# Fitting a nanobody to a LytTr domain protein

A surface that mixes charged and greasy side chains poses a double problem: a binder must cover the nonpolar patches without stranding nearby charges away from water. The site on this target, a LytTr DNA-binding domain-containing protein from Butyrivibrio, set leucines, valines and a phenylalanine among basic and acidic residues.

Target sequence: MSFPLVEGDADLRYEDIVFIDTCGRKCVFHTVDGRVFQIYRKLDVLQKEFEKHGFIRCHRYYMINRHFAVSLKNYVITLSDGSTFSVSRARYGDVKEKLL

Starting nanobody: QVQLQESGGGLVQAGGSLRLSCAASGRTSGIVRMGWFRKAPGKEREFVAAIFLIDGGIYYADSVKGRFAFSRDNAKNTVYLQMNSLKPEDTAVYYCVAVVKDPNIVNYRGMEDYWGQGTQVTVSS

Modelled complex:
Amino acid sequence: MSFPLVEGDADLRYEDIVFIDTCGRKCVFHTVDGRVFQIYRKLDVLQKEFEKHGFIRCHRYYMINRHFAVSLKNYVITLSDGSTFSVSRARYGDVKEKLL
Amino acid sequence: QVQLQESGGGLVQAGGSLRLSCAASGRTSGIVRMGWFRKAPGKEREFVAAIFLIDGGIYYADSVKGRFAFSRDNAKNTVYLQMNSLKPEDTAVYYCVAVVKDPNIVNYRGMEDYWGQGTQVTVSS
């Protein structure tokens, strides 16, 4: 599935996206091959659509793709690329329910 | 393909205990996570407990933490859920779930979720 990009048009597939974080007014998509793509959208706007595809809003500033999760310890998720993400305390219960 | 067989469900009085087992068979070498969900009539499916097999990390839903204990035997293809201090609210069909990764596929298209048929747990008041 494709969607518009800030710095060029590219077809992104949900299965290739490891996590989404933010920079200013942009969402930044991080892919399995290390490329990054950006879109002028608030993360809140993307959340419902990406939740349908296994993404979890674990923090105000980012969503992770549960399919790449390899660890959850002490409010920190580790993904298969080695990246780590703090889970906000308010979201921790919901994140646990969606992570498996 | 992976097959999951739950066992250990039944009828128990409030305050009692049950132990659920889930045996995985088939192509089990790719299992990366295992866990339990439960489904009660009229309610949405609810996460119960899970393990990450890479580091052995176990986590629980808040509603069961301190009462349920997840464990794994030495064979590594069987997991258990020890359920203590059972409440009528724990009444549900409990499903074992395994997440399997194909090592030859980089993205999550190599990930599949496998579900058991479920085992009924009934807690009478």

Residues are numbered sequentially along each chain, without an antibody numbering scheme. All structures and effects described here were computed, and real binding may differ. Each mutant was made from, and compared with, the best design so far, called the baseline.

## Asp55 to Asn, Gly57 to Asn, Asn107 to Pro and Tyr108 to Pro

Together, these edits seemed to hurt predicted binding badly, leaving no reliable binding arrangement. In CDR2, Asp55 had formed a hydrogen bond with target Ser71 and a salt bridge with Lys73, while Gly57 had no steady partner. In CDR3, Asn107 had grazed target Val32, and Tyr108 had rested against Phe68. Lost charge, lost aromatic packing or a loop stiffened by prolines could each have contributed.

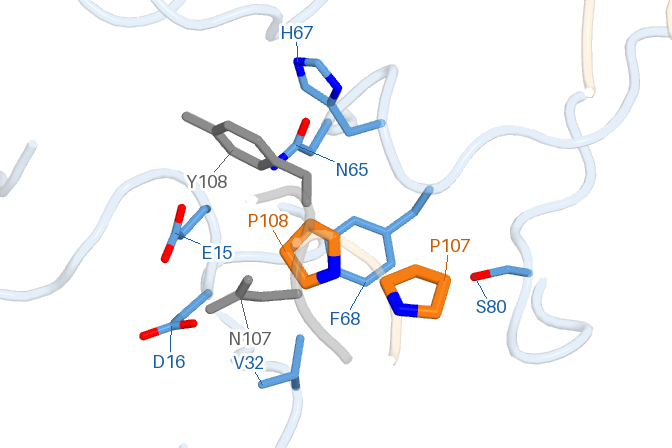
Asn107 to Pro and Tyr108 to Pro near target Val32, His67 and Phe68, with old side chains gray, new ones orange and target residues blue. These views use one predicted model apiece and draw its polar contacts as dashes; the text goes by what most predictions agree on, which may be fewer bonds.

## Gly35 to Thr, Phe52 to Ala, Asp55 to Asn and Val99 to Leu

This mutant was predicted to bind far less avidly than the baseline, and its position on the target became uncertain. Phe52 of CDR2 had covered target Ala69, Val70, Ser71, Leu72 and Leu99, a patch too broad for alanine. Asp55 again lost its charge, while binder Gly35 and Val99, both at the fringe of target Leu100, gained bulk. No one edit could be blamed.

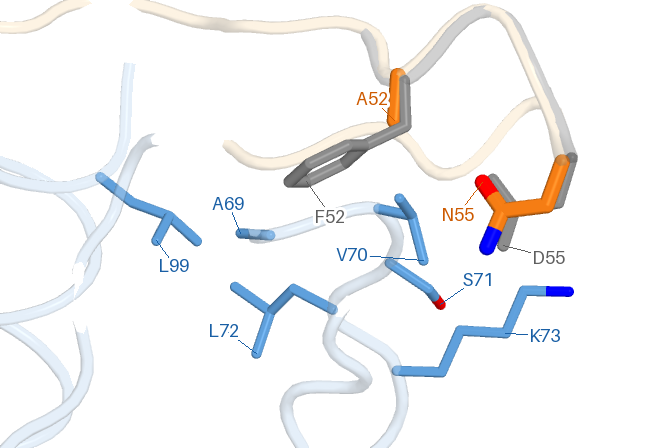
Phe52 to Ala and Asp55 to Asn, laid onto the baseline pose near target Val70, Leu72 and Lys73.

## Asp113 to Asn

With this edit, predicted binding got worse. Asp113 of CDR3 had formed a salt bridge with target Arg66, which asparagine only brushed. Binder Phe52 also lost contact with target Leu72. Because the two side chains are so similar in size, the negative charge was probably what mattered.

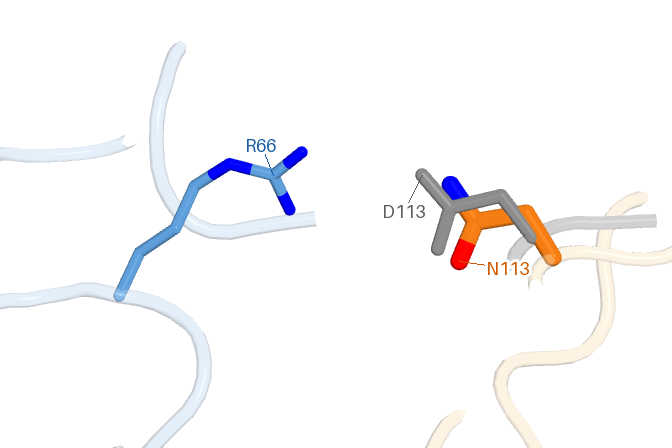
Asp113 to Asn beside target Arg66.

## Gly35 to Asp

The binder with this edit was expected to bind much less avidly, and no dependable complex emerged. Gly35 of CDR1 had lain just within reach of target Leu100. Aspartate probably crowded that leucine and placed a charge where water could not easily reach it.

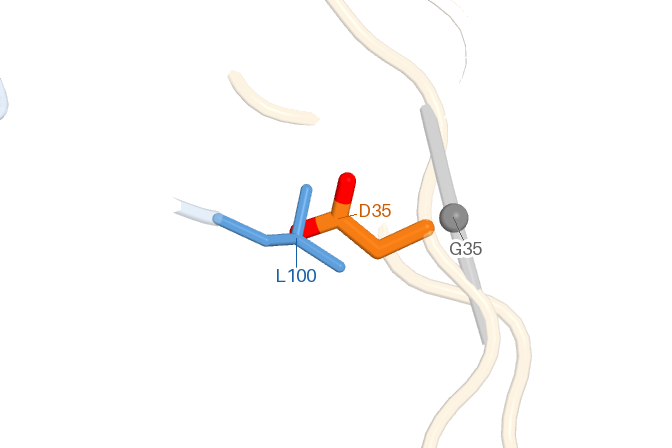
Gly35 to Asp, laid onto the baseline pose beside target Leu100.

## Arg33 to Gln

This edit appeared very damaging to predicted binding, and the binder found no convincing placement. Arg33 of CDR1 had hydrogen-bonded to the backbone of target Arg66 and Ala69, despite lying near the positive charge of Arg66. Shorter, neutral glutamine removed that repulsion but presumably could not span the same backbone oxygens.

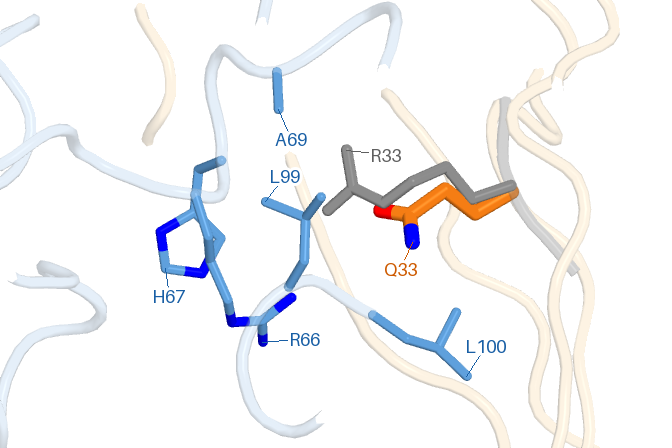
Arg33 to Gln, laid onto the baseline pose near target Arg66 and Ala69.

## Gly35 to Arg, Phe52 to Val, Tyr59 to His and Asn107 to Tyr

This mutant was predicted to bind far more weakly, with no trustworthy pose. Tyr59 of CDR2 had lain against target Lys96 and Leu99 and hydrogen-bonded to the Leu100 backbone. Both it and Phe52 became smaller, while large side chains arrived at binder positions 35 and 107, beside target Leu100 and Val32 respectively. Lost packing and crowding were both plausible causes.

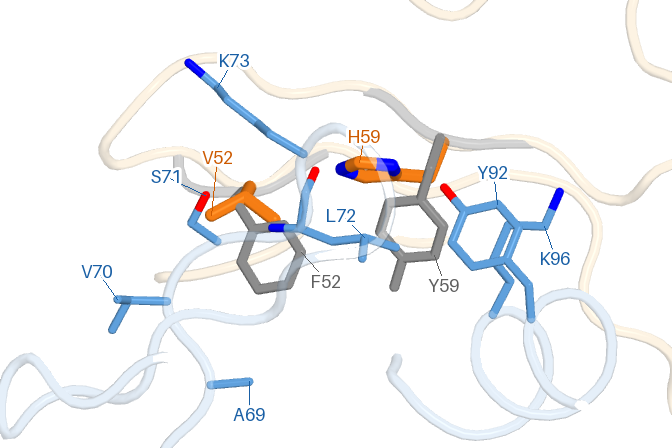
Phe52 to Val and Tyr59 to His, laid onto the baseline pose near target Val70, Leu72 and Lys96.

## Met111 to Thr

Here, predicted binding got better. Met111 of CDR3 had simply leaned on target His67, whereas threonine hydrogen-bonded to it through both backbone and side chain. A small polar residue apparently suited the histidine, even though binder Tyr108 lost contact with target Phe68. This mutant became the baseline.

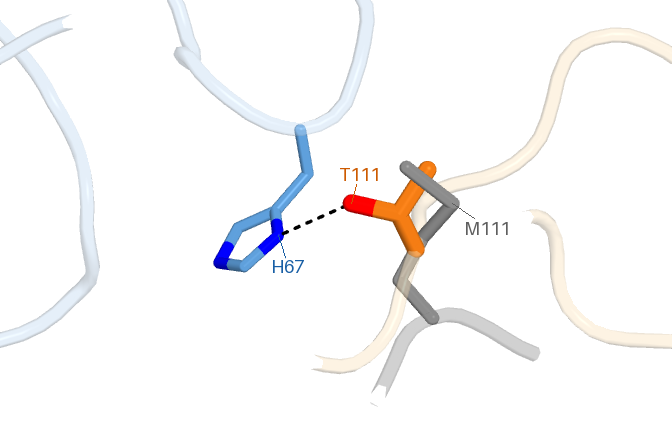
Met111 to Thr beside target His67.

## Arg33 to Lys, Phe52 to Tyr, Asp55 to Glu and Arg109 to Phe

The binder with these edits was expected to bind much less avidly, and it could not be placed with confidence. Arg33 had by now extended its backbone hydrogen bonds to target Leu99 and was touching Leu100; lysine lacks its broad guanidinium group. Tyrosine added a hydroxyl to the Phe52 patch, and glutamate lengthened the acid facing target Ser71 and Lys73. Arg109 of CDR3 had only skimmed target Glu15, His67 and Phe68. Even conservative edits may disturb a close fit, though none was isolated here.

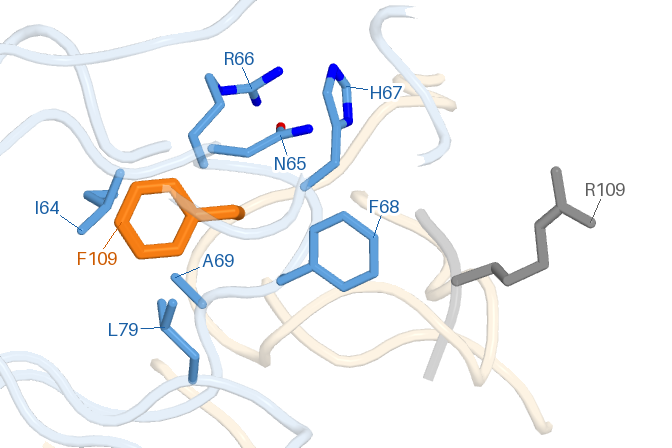
Arg109 to Phe, laid onto the baseline pose near target His67 and Phe68.

## Gly57 to Asn, Asn107 to Gly, Gly110 to Asn and Thr111 to Met

This combination seemed to hurt predicted binding greatly, and the binder shifted on the target. Asn57 gained a hydrogen bond to the backbone of target Leu72, while Met111 traded threonine's hydrogen bonds for packing against His67 and Phe68. Position 107 stayed unengaged, and position 110 lost its faint contacts. Elsewhere, binder Ile54 left target Val70, and binder Tyr59 and Val99 lost their hold on Leu100. The new contacts apparently did not repay these losses.

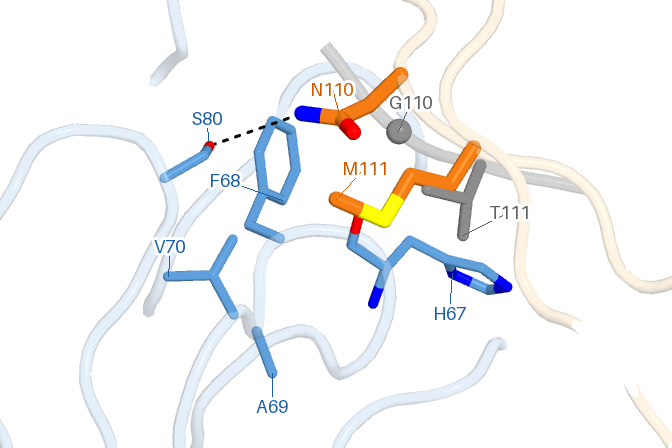
Thr111 to Met and Gly110 to Asn near target His67 and Phe68.

## Asn107 to Asp

This mutant was predicted to bind more avidly than the baseline. Asn107 had lacked a steady partner, but aspartate settled against target Val32. Binder Tyr108 regained target Phe68 and reached Val70, although Thr111 lost its hydrogen bonding to His67. A carboxylate has no special attraction to valine, so the benefit may have come from repositioning CDR3. The edit was kept.

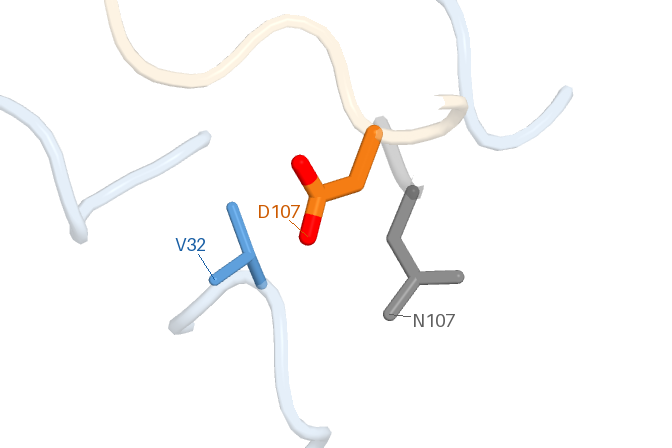
Asn107 to Asp beside target Val32.

## Gly30 to Asn, Ile54 to Tyr, Val106 to Pro and Glu112 to Lys

With these edits, predicted binding improved. Binder positions 30, 106 and 112 made no steady target contact before or after, and Tyr54 only grazed target Val70, against which isoleucine had packed. The gains lay elsewhere: binder Val32 met target Val70, and binder Arg109 met Asp16. The effect was therefore probably indirect, and this mutant alone could not assign credit. All four edits were carried forward.

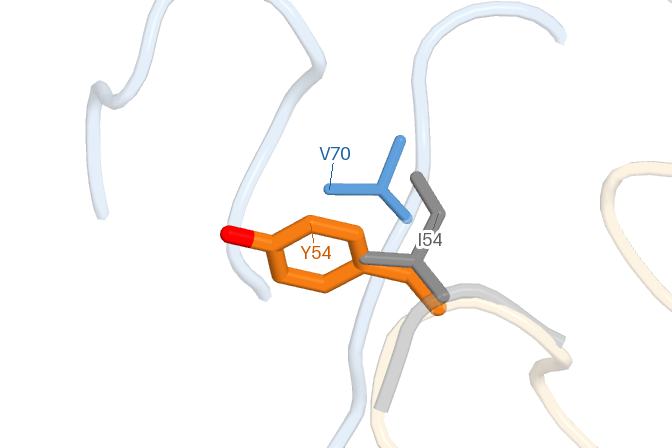
Ile54 to Tyr beside target Val70.

## Ala50 to Trp

The binder with this edit was expected to bind far less avidly, and no credible complex formed. Ala50 of CDR2 had fitted against target Leu100. Tryptophan is also hydrophobic, but its large ring probably filled space that the leucine needed.

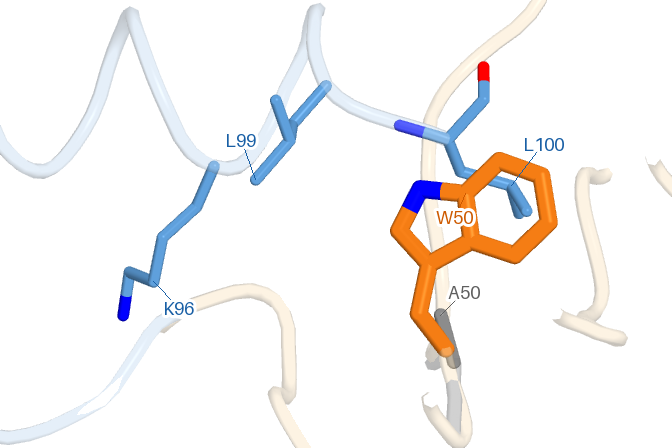
Ala50 to Trp, laid onto the baseline pose near target Lys96, Leu99 and Leu100.

## Tyr59 to Gly

This edit appeared to weaken predicted binding severely, leaving the pose unresolved. Tyr59 had packed against target Leu72, Lys96 and Leu99 while hydrogen-bonding to the Leu100 backbone. Glycine offered neither ring nor hydroxyl and may also have loosened the strand.

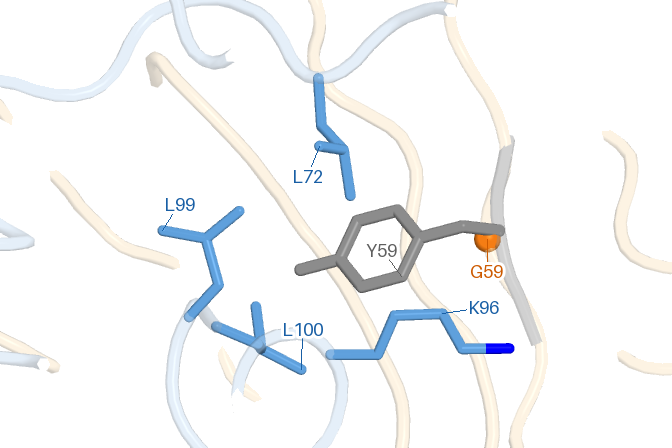
Tyr59 to Gly, laid onto the baseline pose near target Leu72, Lys96, Leu99 and Leu100.

## Lys112 to Glu

This mutant was predicted to bind less avidly than the baseline. The reversal isolated one of the earlier group of edits and supported keeping lysine at this CDR3 position. Neither residue steadily touched the target, so contacts did not explain the difference. Longer-range electrostatics or loop shape might have been responsible.

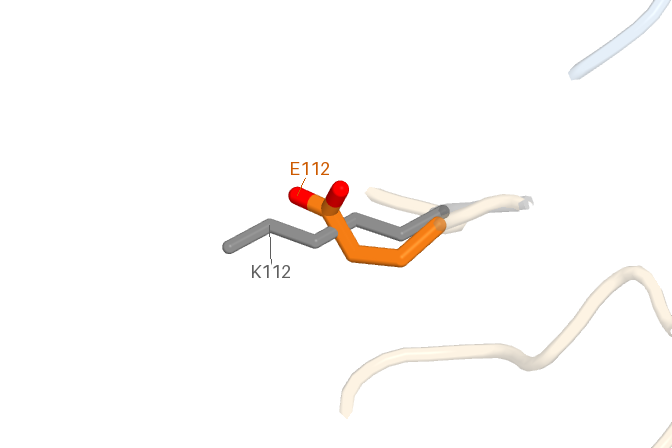
Lys112 to Glu, with no target residue close enough to be drawn.

## Ala50 to Trp, Phe52 to Ile, Tyr59 to Ile and Arg109 to Glu

Here, predicted binding got much worse, with no reliable placement. Trp50, facing target Leu100, had been enough to cause this on its own. The isoleucines also removed the rings covering target Leu72 and Leu99. Arg109 had lain near target Arg13, packed against Glu15 and Val32, and formed a salt bridge with Asp16, so glutamate would have faced two acids. The separate costs of these further edits remained unknown.

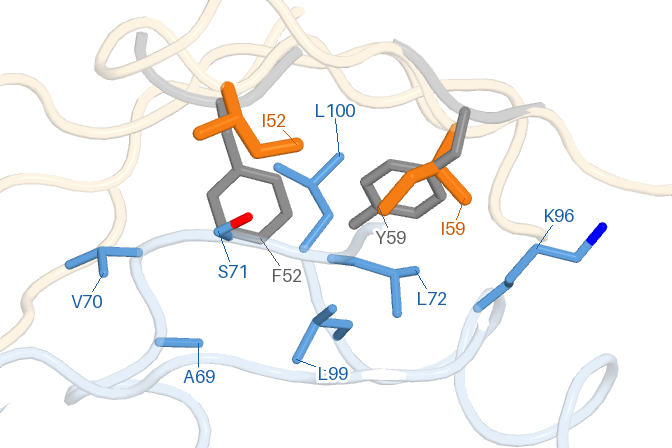
Phe52 to Ile and Tyr59 to Ile, laid onto the baseline pose near target Val70, Leu72 and Leu99.

## Thr111 to Pro

The binder with this edit was expected to bind far less avidly. Thr111 had rested against target His67, but proline made no steady contact. Binder Val32 and Tyr108 both lost target Val70, and Tyr108 also lost Ser80. Proline's constrained backbone probably reshaped CDR3, spreading the damage beyond the edited position.

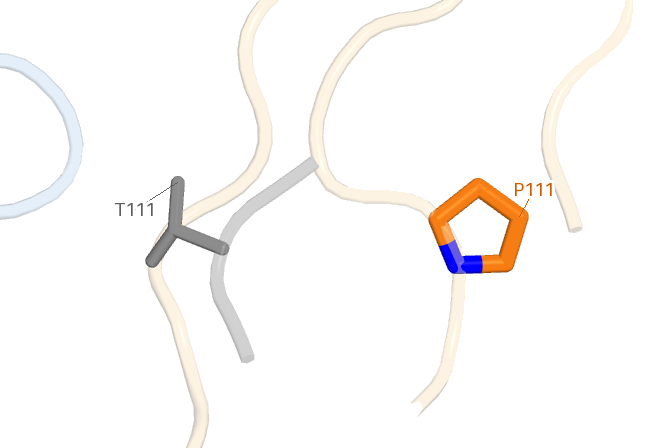
Thr111 to Pro, with the baseline binder laid onto the new pose and no target residue close enough to be drawn.

## The resulting design

The best design combined Gly30 to Asn, Ile54 to Tyr, Val106 to Pro, Asn107 to Asp, Met111 to Thr and Glu112 to Lys. It had a confidently modelled interface and was predicted to bind far better than the starting nanobody.

Final sequence: QVQLQESGGGLVQAGGSLRLSCAASGRTSNIVRMGWFRKAPGKEREFVAAIFLYDGGIYYADSVKGRFAFSRDNAKNTVYLQMNSLKPEDTAVYYCVAVVKDPNIPDYRGTKDYWGQGTQVTVSS

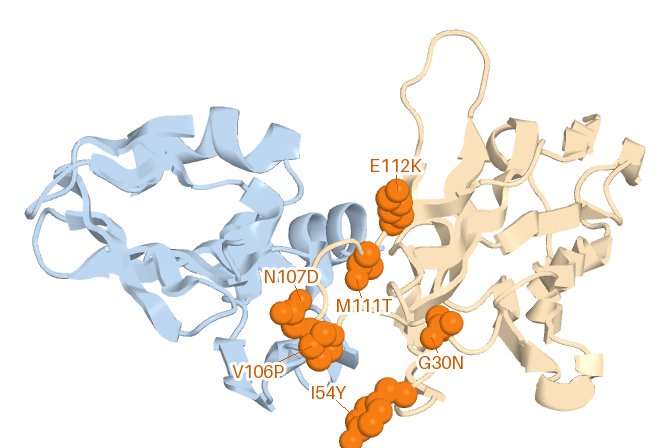
The final complex, with the target pale blue, the binder pale orange and side chains that differ from the start as orange spheres.

## What this target wants from a binder

The predictions favored a close nonpolar fit around target Leu100, supplied by binder Phe37, Phe47, Ala50 and Val99, with room left by Gly35. Beside it, they favored aromatic cover from Phe52 and Tyr59 over target Leu72 and Leu99, although Phe52 was never edited alone.

Among polar contacts, single edits supported arginine at binder position 33, to reach the target backbone, and an acid at 113, to pair with target Arg66. The final model also matched binder Asp55 with target Ser71, Asp62 with Lys96, and Arg109 with Asp16, though none was tested separately. In CDR3, the predictions preferred small, polar threonine at 111 beside target His67, aspartate at 107 and lysine at 112, with Tyr108 lying across target Phe68, Val70 and Ser80.

They disfavored bulk or negative charge in the tight space around target Leu100, stripping the ring from binder Tyr59, neutralizing Arg33 or Asp113, and proline at 111. Overall, they favored preserving the central contacts and refining the loops around them.